# Reading an antibody interface on a bacterial DUF1871 protein

The surface covered by this binder combines helical segments with neighbouring loops and mixes exposed hydrophobic side chains with charged ones. It belongs to a bacterial DUF1871 domain-containing protein, and the binder is an antibody Fv. All structures and binding effects described here were computed, and none was measured.

Target sequence: MANVEAVQAILRRWDPMDLAPGEFAPADEYDSYAPQIVSLVAQGCSVEQIFDHLQRLRSGMVCMRENPKHDKEIAGEIIATLRGDLGMDFNPSVSQ

Starting design: VH: EVQLVESGGGLVQPKGSLKLSCAASGFNFSYSTLNWVRQAPGKGLEWVARIELEFFDYVTYYADSVKDRFTISRDDSQSMLYLQMNNLKTEDTAMYYCVRNSGVYWGQGTSVTVSS VL: DIQMTQSPASLSASVGETVTITCRASGNVGRFLAWFQQKQGKSPQLLVYNLYKLEDGVPSRFSGSGSGTQYSLKINSLQPEDFGSYYCQHLSRLTMTFGGGTKLEIK

Modelled complex:
């Protein structure tokens, strides 16, 4: 299943440490976080639970600032990518 | 609106002990990494200790100069950060700052003087 | 363990001048470098983070730059409120390290 690869691409755009993966850091800098996130979504986690997970990951990284708006947007994109491909939206708080 | 208020400083003799507190408000304390940074009179800034959030098992880190003498801890339910300082030395004399994350927010500091 | 060597230790300059403060790291710090200003009797305040990003409210006359092991804070057209002490900071996963500081005084 390409779900892990889809989330990896999203996490590279998330880029919480502002490293521009592939330019100032290896392209796979955040890729190892993807399998757990796919599993959380498969267990039925809401966008708010994925948002909370991303906030906690950010807090453990070498980051100077919080960015909850960006984290929420990325969480919504992850949920939409993994769940929304059949035209149903079970999570109306998924980001616009 | 972010506030960090340090307290517990004072005059103490060498080999003595002191516990500093930092009361925090205006942000999600339980999602923040917290630090103590100190500044000796007329000197530069020196990082002292860091404590991670519960998500990372409250892992702690210390500068070599204070390791085994100082203990950083936190109480997320009361939004409090602490620094227990034991076996104090004159070189521990400094202003001690509570610092959220990596320096975006600083308290005003509490003064510690270690003198006979 | 990255060590930060900051220079000069003190600097005198006139209002309107442009000054540069340098921080040398013992290894490559990438973008994990910040600059702080501390006025006498006050807590440090963040000026620049992630190497070149200005904190909100910081005037555009401040700029950060560098690569590898050499990093600089440049202050164009000094104003009276710019006098004080400046510190670079490196942040790693385990620790943070400050440079020794630069005291910027009015000439």
């Amino acid at each position: 299943m390409a779900n892990v690869e889809a989330v990896q691409a999203i996490l590279r755009r998330w880029d919480p440490m502002d490293l521009a993966p592939g330019e100032f850091a290896p392209a796979d800098e955040y890729d190892s976080y993807a399998p757990q996130i796919v599993s959380l979504v498969a267990q039925g986690c809401s966008v708010e639970q994925i948002f909370d997970h991303l906030q906690r990951l950010r807090s453990g990284m070498v980051c100077m600032r919080e960015n909850p708006k960006h984290d929420k947007e990325i969480a919504g994109e992850i949920i939409a990518t993994l769940r929304g491909d059949l035209g149903m939206d079970f999570n109306p708080s998924v980001s616009q | 609106e972010v506030q960090l208020v340090e307290s517990g400083g004072g005059l103490v003799q060498p080999k003595g002990s002191l516990k500093l507190s930092c009361a925090a408000s205006g942000f999600n304390f339980s999602y923040s990494t917290l630090n103590w940074v100190r500044q000796a009179p007329g000197k530069g800034l020196e990082w002292v200790a860091r404590i991670e959030l519960e998500f990372f098992d409250y892992v702690t880190y210390y500068a070599d100069s204070v390791k085994d003498r100082f203990t950083i801890s936190r109480d997320d339910s009361q939004s409090m950060l602490y620094l227990q300082m034991n076996n104090l030395k004159t070189e521990d004399t400094a202003m001690y700052y509570c610092v959220r994350n990596s320096g975006v927010y600083w308290g005003q500091g509490t003064s510690v003087t270690v003198s006979s | 363990d990255i060590q930060m060597t900051q220079s000069p230790a003190s600097l005198s300059a006139s209002v309107g001048e442009t000054v540069t403060i340098t921080c040398r790291a013992s290894g490559n710090v990438g973008r994990f470098l910040a600059w702080f200003q501390q006025k006498q009797g006050k807590s440090p305040q963040l000026l620049v983070y992630n190497l070149y990003k200005l904190e909100d409210g910081v005037p555009s006359r401040f700029s950060g730059s560098g690569s590898g092991t050499q990093y600089s804070l440049k202050i164009n057209s000094l104003q009276p409120e710019d006098f004080g002490s400046y510190y670079c900071q490196h942040l790693s996963r385990l620790t943070m390290t400050f440079g020794g500081g630069t005291k910027l005084e009015i000439k």

Residues are numbered sequentially along each chain, without an antibody numbering scheme. At the start, the heavy-chain CDR-H1 and CDR-H2 loops lay against the target helix running from Asp52 to Gly60. CDR-H3 met the following loop, around target Met64, Arg65 and Glu66, while the light chain shared that loop and reached another around target Asp18. Each mutant was compared with the template, meaning the best design up to that point.

## 1. Heavy-chain Tyr31Pro + light-chain Lys53Asn

Heavy-chain Tyr31, in CDR-H1, hydrogen-bonded to target Asp52, packed against Asp52 and Gln55, and bonded through its backbone to Ser59. Light-chain Lys53, in CDR-L2, formed a salt bridge with target Asp18.

The pair was predicted to be strongly deleterious and was dropped. The mutant could not be placed reliably on the target, so its contacts are unknown. Proline restricts the backbone and asparagine lacks lysine's charge, so either mutation could have been responsible.

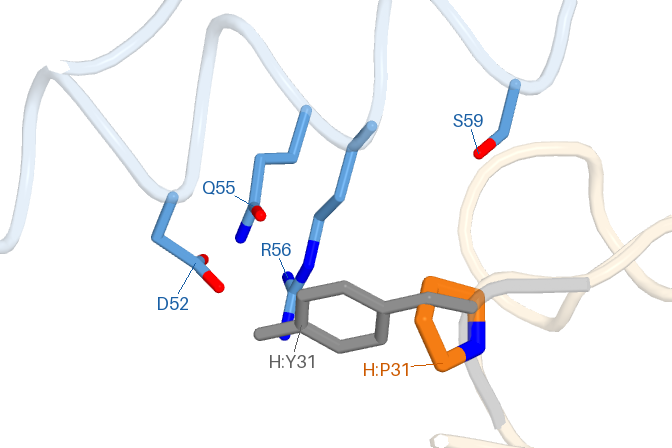
Heavy-chain Tyr31Pro is laid onto the template's pose beside target Asp52, Gln55, Arg56 and Ser59, with the old side chain gray, the new one orange and target residues blue. Here and below, any dashes link polar atoms that lie close in one sampled model; some don't hold up in repeat predictions, and the text doesn't count them.

## 2. Heavy-chain Tyr31Phe + Glu52Asn

The first mutation removed the hydroxyl from Tyr31, which hydrogen-bonded to target Asp52. The second replaced CDR-H2 Glu52, which only grazed target Ser59 and Gly60.

A large predicted gain made this mutant the template. Phe31 gave up the side-chain hydrogen bond but packed against target Asp52, Gln55 and Arg56 and kept the backbone bond to Ser59. Asn52 hydrogen-bonded to the backbone of target Gly60, while heavy-chain Phe56 lost its packing on target Arg56. A neutral amide can donate to a backbone carbonyl where a carboxylate cannot, which may have helped, although the credit cannot be divided between the mutations.

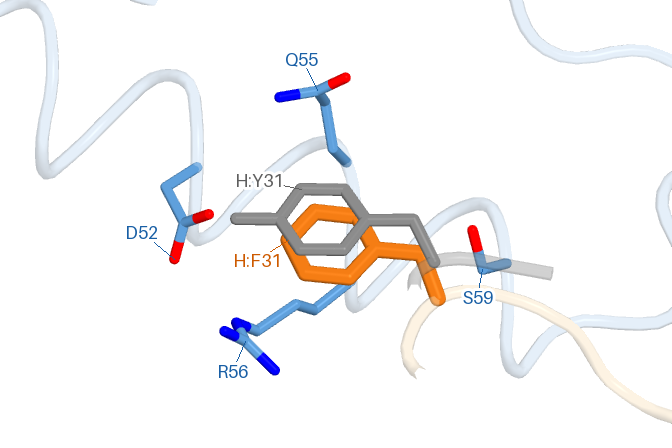
Heavy-chain Tyr31Phe is shown with target Asp52, Gln55, Arg56 and Ser59.

## 3. Heavy-chain Phe55Leu

Phe55, in CDR-H2, rested against target His53, Arg56 and Leu57.

The mutation was predicted to be beneficial and was carried forward. Leucine kept the same partners, and heavy-chain Thr33 and Asn101 gained hydrogen bonds to target Ser59. The smaller hydrophobic side chain probably filled the site adequately while letting neighbouring loops settle against the helix.

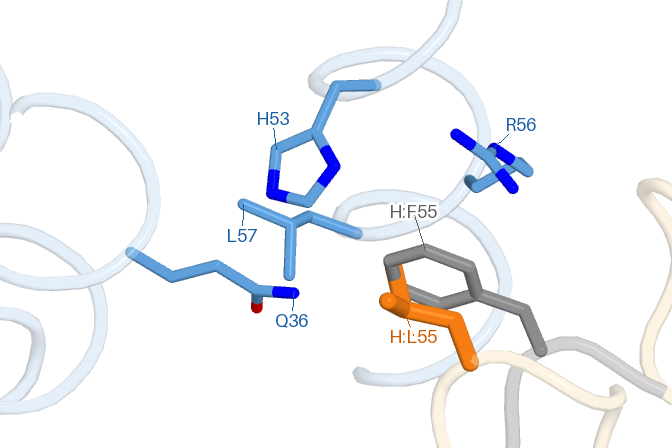
Heavy-chain Phe55Leu is shown with target Gln36, His53, Arg56 and Leu57.

## 4. Heavy-chain Leu53Phe

Leu53, also in CDR-H2, packed against target Arg56 and Ser59.

The result was a large predicted loss, and leucine stayed. Phe53 additionally reached target Gly60, but the newly gained bonds from heavy-chain Thr33 and Asn101 to target Ser59 disappeared, as did the packing of heavy-chain Phe31 on target Asp52. The ring may have propped the loops away from the helix, gaining local contact at its neighbours' expense.

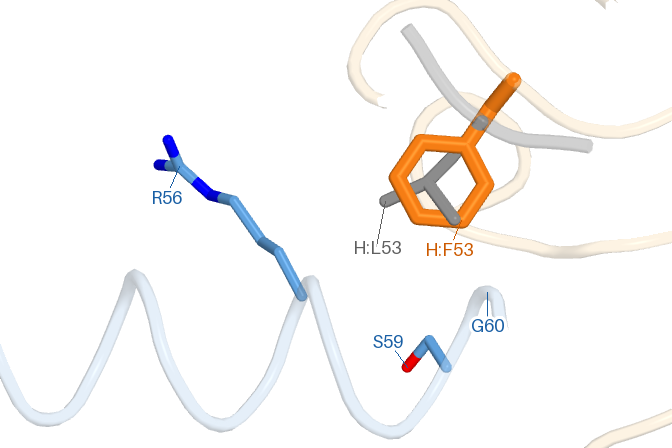
Heavy-chain Leu53Phe is shown with target Arg56, Ser59 and Gly60.

## 5. Heavy-chain Phe31Tyr + Leu55Phe

Both positions reverted to their starting residues, with Asn52 retained. In the template, Phe31 packed on target Asp52 and Arg56, and Leu55 on target His53, Arg56 and Leu57.

This reversion was predicted to be deleterious and was not kept. Tyr31 recovered its hydrogen bond to target Asp52 and Phe55 kept leucine's partners, but heavy-chain Thr33 and Asn101 again lost their recent bonds to target Ser59. Because this mirrored mutant 3, Phe55 could account for the loss without any contribution from tyrosine.

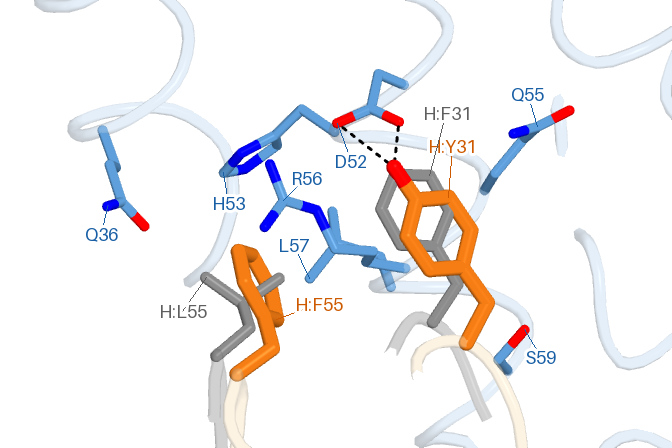
Heavy-chain Phe31Tyr + Leu55Phe is shown with target Gln36, Asp52, His53, Gln55, Arg56, Leu57 and Ser59.

## 6. Heavy-chain Asn52Gly

Asn52 packed against target Gly60 and hydrogen-bonded to its backbone.

Removing the side chain was predicted to be strongly deleterious, so the template stood. Gly52 made no stable contact with the target, and new packing of light-chain Phe32 on target Val62 did not compensate. This single mutation suggested that the amide was an important anchor, though glycine may also have loosened the loop.

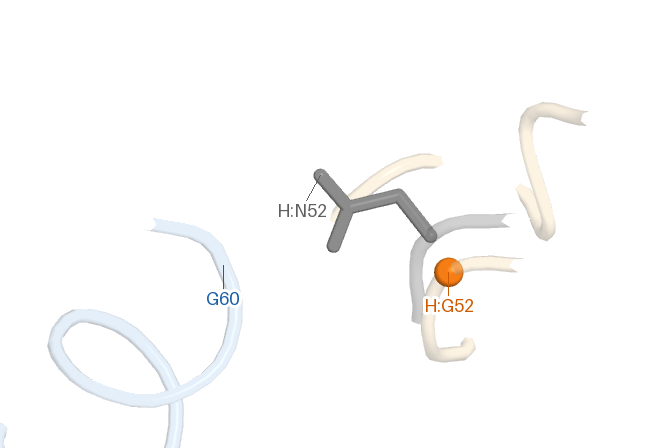
Heavy-chain Asn52Gly is shown with target Gly60.

## 7. Heavy-chain Phe56His + light-chain Phe32Leu

Heavy-chain Phe56, in CDR-H2, lay against target Tyr33, Leu57 and Gly60. Light-chain Phe32, in CDR-L1, covered target Met17 and Leu19.

Together the mutations gave a predicted loss and were discarded. His56 hydrogen-bonded to the backbone of target Arg56 but no longer packed on Tyr33, and Leu32 retained only target Leu19. Light-chain Asn50 gained a bond to the target Met17 backbone, while light-chain Arg93 lost its salt bridge with target Glu29. Reduced hydrophobic coverage at either site may have outweighed the new polar contacts.

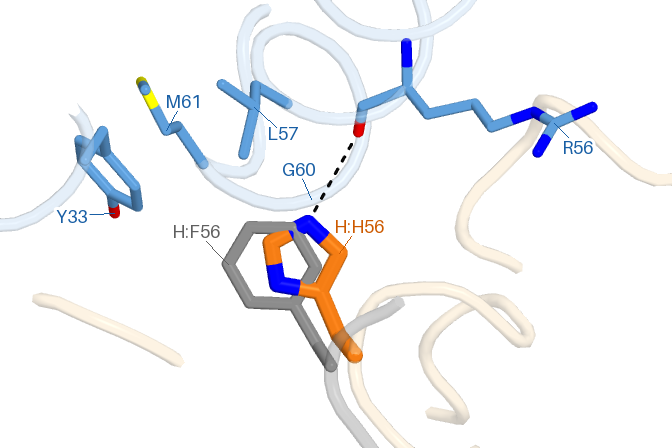
Heavy-chain Phe56His is shown with target Tyr33, Arg56, Leu57, Gly60 and Met61.

## 8. Heavy-chain Val104Trp

Val104, in CDR-H3, packed against target Arg65.

The change was predicted to be neutral, and valine was retained. Despite its size, tryptophan merely brushed target Met64. Heavy-chain Ser102 traded packing on target Met64 for contacts with Glu66, and light-chain Leu46 also lost target Met64. The region seemed to accommodate the ring by rearranging, with gains and losses roughly cancelling.

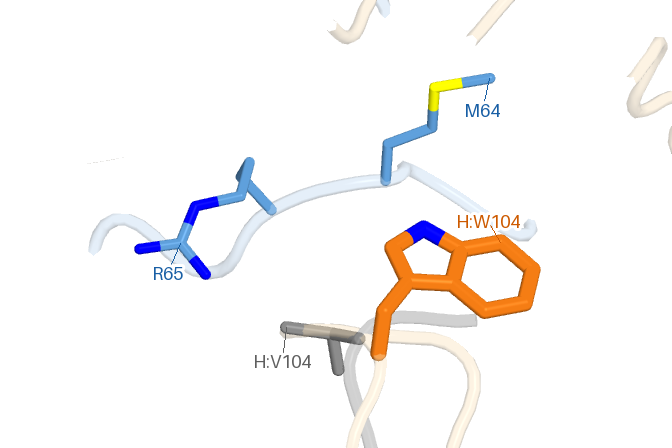
Heavy-chain Val104Trp is shown with target Met64 and Arg65.

## 9. Heavy-chain Phe31Ile + Leu55Trp

Phe31 leaned on target Asp52 and Arg56, while Leu55 occupied the patch formed by target His53, Arg56 and Leu57.

The prediction was a large loss, and neither mutation was kept. Ile31 lost target Asp52, whereas Trp55 touched the same residues as leucine. Heavy-chain Thr33 and Asn101 lost bonds to target Ser59, and light-chain Arg93 lost its salt bridge, despite some new contacts around target Val62 and Met64. The Ser59 pattern again suggested excess bulk at position 55, but isoleucine may have contributed.

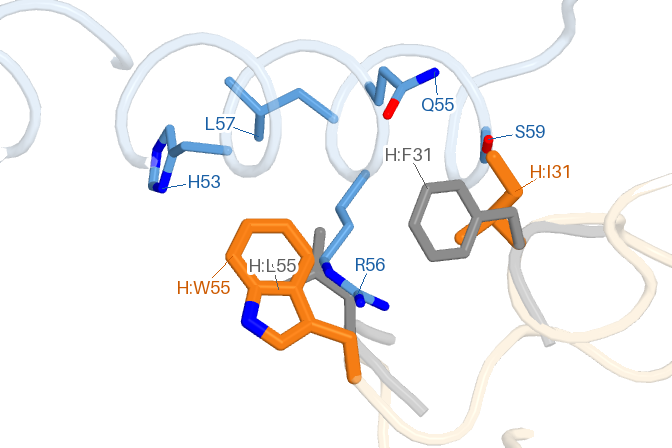
Heavy-chain Phe31Ile + Leu55Trp is shown with target His53, Gln55, Arg56, Leu57 and Ser59, with the template laid onto the mutant's pose.

## 10. Heavy-chain Leu55Lys + light-chain Asn50Ala

Heavy-chain Leu55 provided nonpolar packing against target His53, Arg56 and Leu57. Light-chain Asn50, in CDR-L2, had only marginal contact with target Met17 and Asp18.

This mutant was predicted to be strongly deleterious and was set aside. No dependable binding pose emerged. A positive charge beside target Arg56, on a partly hydrophobic patch, was a plausible cause, but an effect of alanine could not be excluded.

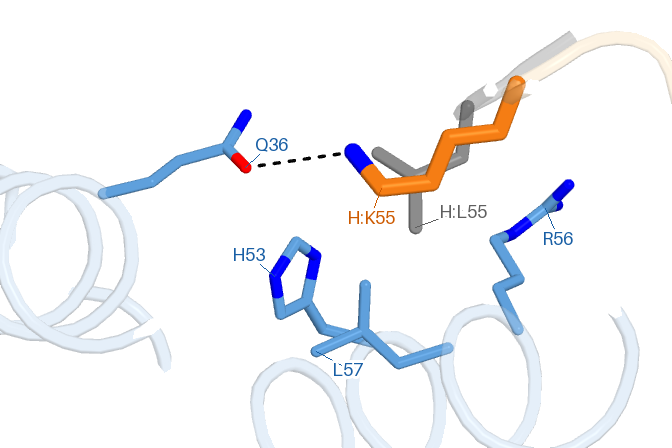
Heavy-chain Leu55Lys is shown with target Gln36, His53, Arg56 and Leu57.

## 11. Heavy-chain Leu53Arg + light-chain Lys53Tyr

Heavy-chain Leu53 sat against target Arg56 and Ser59, and light-chain Lys53 paired with target Asp18.

A large predicted loss left the template unchanged. Here too the pose was too uncertain to read. Arginine would bring bulk and a like charge toward target Arg56, while tyrosine could not form the Asp18 salt bridge. Mutant 1 also lacked this lysine, but in neither case was its removal tested alone.

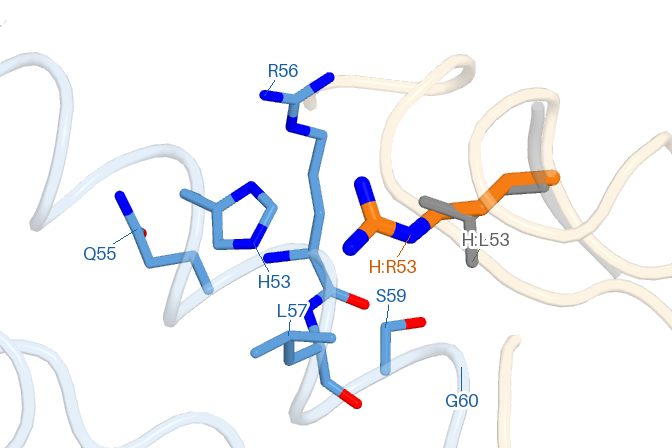
Heavy-chain Leu53Arg is laid onto the template's pose beside target His53, Gln55, Arg56, Leu57, Ser59 and Gly60.

## 12. Heavy-chain Phe31Lys

Phe31 packed on target Asp52 and Arg56, with its backbone bonded to target Ser59.

Lysine was predicted to be neutral and was not adopted. It formed a salt bridge with target Asp52 and a hydrogen bond to Gln55, while preserving the Arg56 packing and the backbone bond. Charged groups must shed water to pair, so these contacts may only have matched the value of the lost ring.

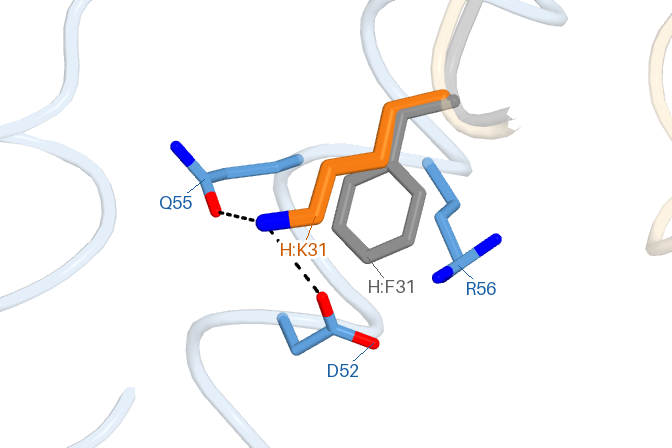
Heavy-chain Phe31Lys is shown with target Asp52, Gln55 and Arg56.

## 13. Heavy-chain Phe31Trp + Tyr105Glu

The Phe31 ring lay on target Asp52 and Arg56, whereas Tyr105, in CDR-H3, scarcely reached target Arg65.

There was no clear predicted gain or loss, so the template remained. Trp31 added packing on target Gln55, and Glu105 formed a salt bridge with target Arg65. However, heavy-chain Arg100 now lay close to that same arginine, and light-chain Glu55 lost its packing against it. These changes may have offset one another.

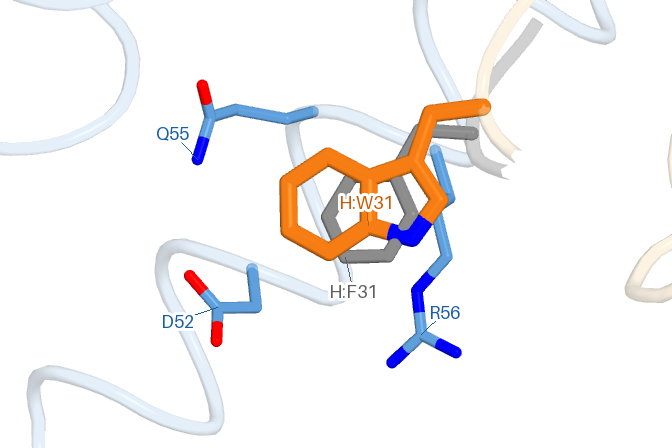
Heavy-chain Phe31Trp is shown with target Asp52, Gln55 and Arg56.

## 14. Heavy-chain Leu53Asn + Val104Asp

Both mutations replaced hydrophobic residues with polar ones. Leu53 had packed on target Arg56 and Ser59, and Val104 on target Arg65.

The combination was predicted to be beneficial and became the template. Asn53 hydrogen-bonded to the backbone of target Arg56, and Asp104 formed a salt bridge with target Arg65, although heavy-chain Arg100 again sat near that positive charge. Short polar side chains may have suited these sites by bonding without crowding. Neither was isolated, and mutant 13 had shown that a new bridge to Arg65 did not guarantee a gain.

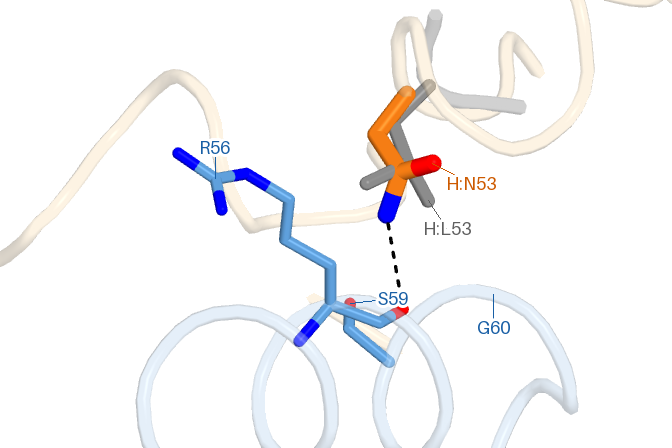
Heavy-chain Leu53Asn is shown with target Arg56, Ser59 and Gly60.

## 15. Heavy-chain Leu55Phe + light-chain Arg93Lys

Heavy-chain Leu55 still touched target His53, Arg56 and Leu57. Light-chain Arg93, in CDR-L3, formed a salt bridge with target Glu29.

The pair produced a large predicted loss and was rejected. Phe55 kept the same partners and Lys93 kept the bridge, but heavy-chain Phe56 lost its packing on target Tyr33. The direction agreed with the earlier preference for leucine at 55, although these modest contact changes did not explain the size of the loss.

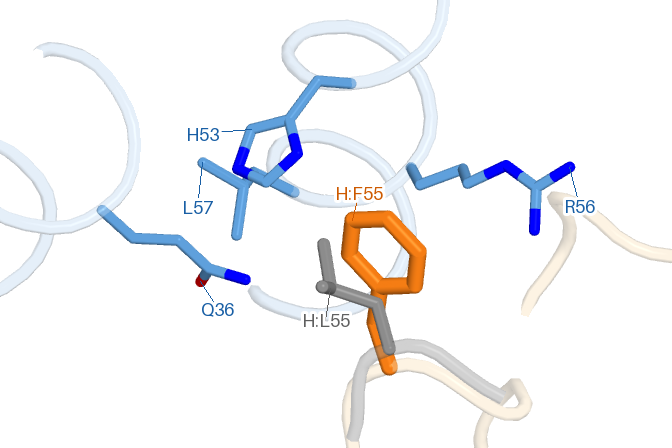
Heavy-chain Leu55Phe is shown with target Gln36, His53, Arg56 and Leu57.

## The best design

Mutant 14 was the best overall, with a large predicted gain over the start and a confidently modelled interface. It carried heavy-chain Tyr31Phe + Glu52Asn + Leu53Asn + Phe55Leu + Val104Asp, with the light chain unchanged.

Final design: VH: EVQLVESGGGLVQPKGSLKLSCAASGFNFSFSTLNWVRQAPGKGLEWVARINNELFDYVTYYADSVKDRFTISRDDSQSMLYLQMNNLKTEDTAMYYCVRNSGDYWGQGTSVTVSS VL: DIQMTQSPASLSASVGETVTITCRASGNVGRFLAWFQQKQGKSPQLLVYNLYKLEDGVPSRFSGSGSGTQYSLKINSLQPEDFGSYYCQHLSRLTMTFGGGTKLEIK

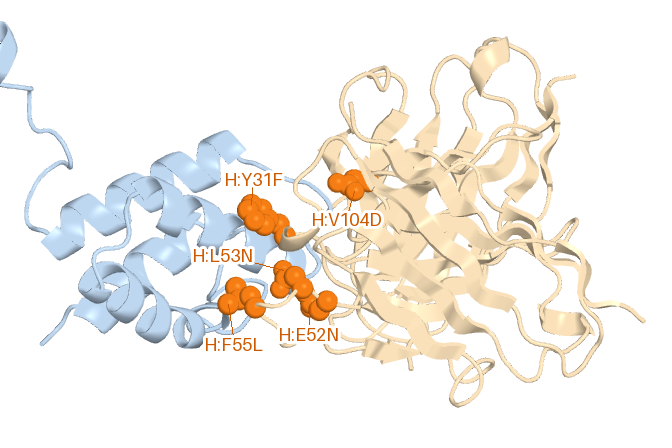
The whole final complex is shown with the target pale blue, the binder pale orange and the side chains that differ from the start as orange spheres.

## What this target wants from a binder

Along the target helix, the predictions favored a close fit from modestly sized side chains. The clearest preferences were heavy-chain Asn52, bonded to the target Gly60 backbone, and heavy-chain Leu55, on target His53, Arg56 and Leu57. Heavy-chain Thr33 and Asn101 held target Ser59, and losing their bonds accompanied several predicted losses. Heavy-chain position 31 was more permissive, accepting phenylalanine, lysine and apparently tryptophan.

With less certainty, the predictions favored heavy-chain Asn53 together with Asp104, facing the target Arg56 backbone and Arg65 respectively. They also supported keeping hydrophobic rings at heavy-chain 56 and light-chain 32, and the salt bridge from light-chain Lys53 to target Asp18. The final model included further bridges from light-chain Arg31, Glu55 and Arg93 to target Asp18, Arg65 and Glu29, and from heavy-chain Arg100 to target Glu66, whose individual value was not established.

The predictions argued against aromatic bulk at heavy-chain 53 or 55 and against glycine at heavy-chain 52. Positive charges at heavy-chain 53 or 55 and proline at heavy-chain 31 were also suspect, though each appeared only alongside another mutation.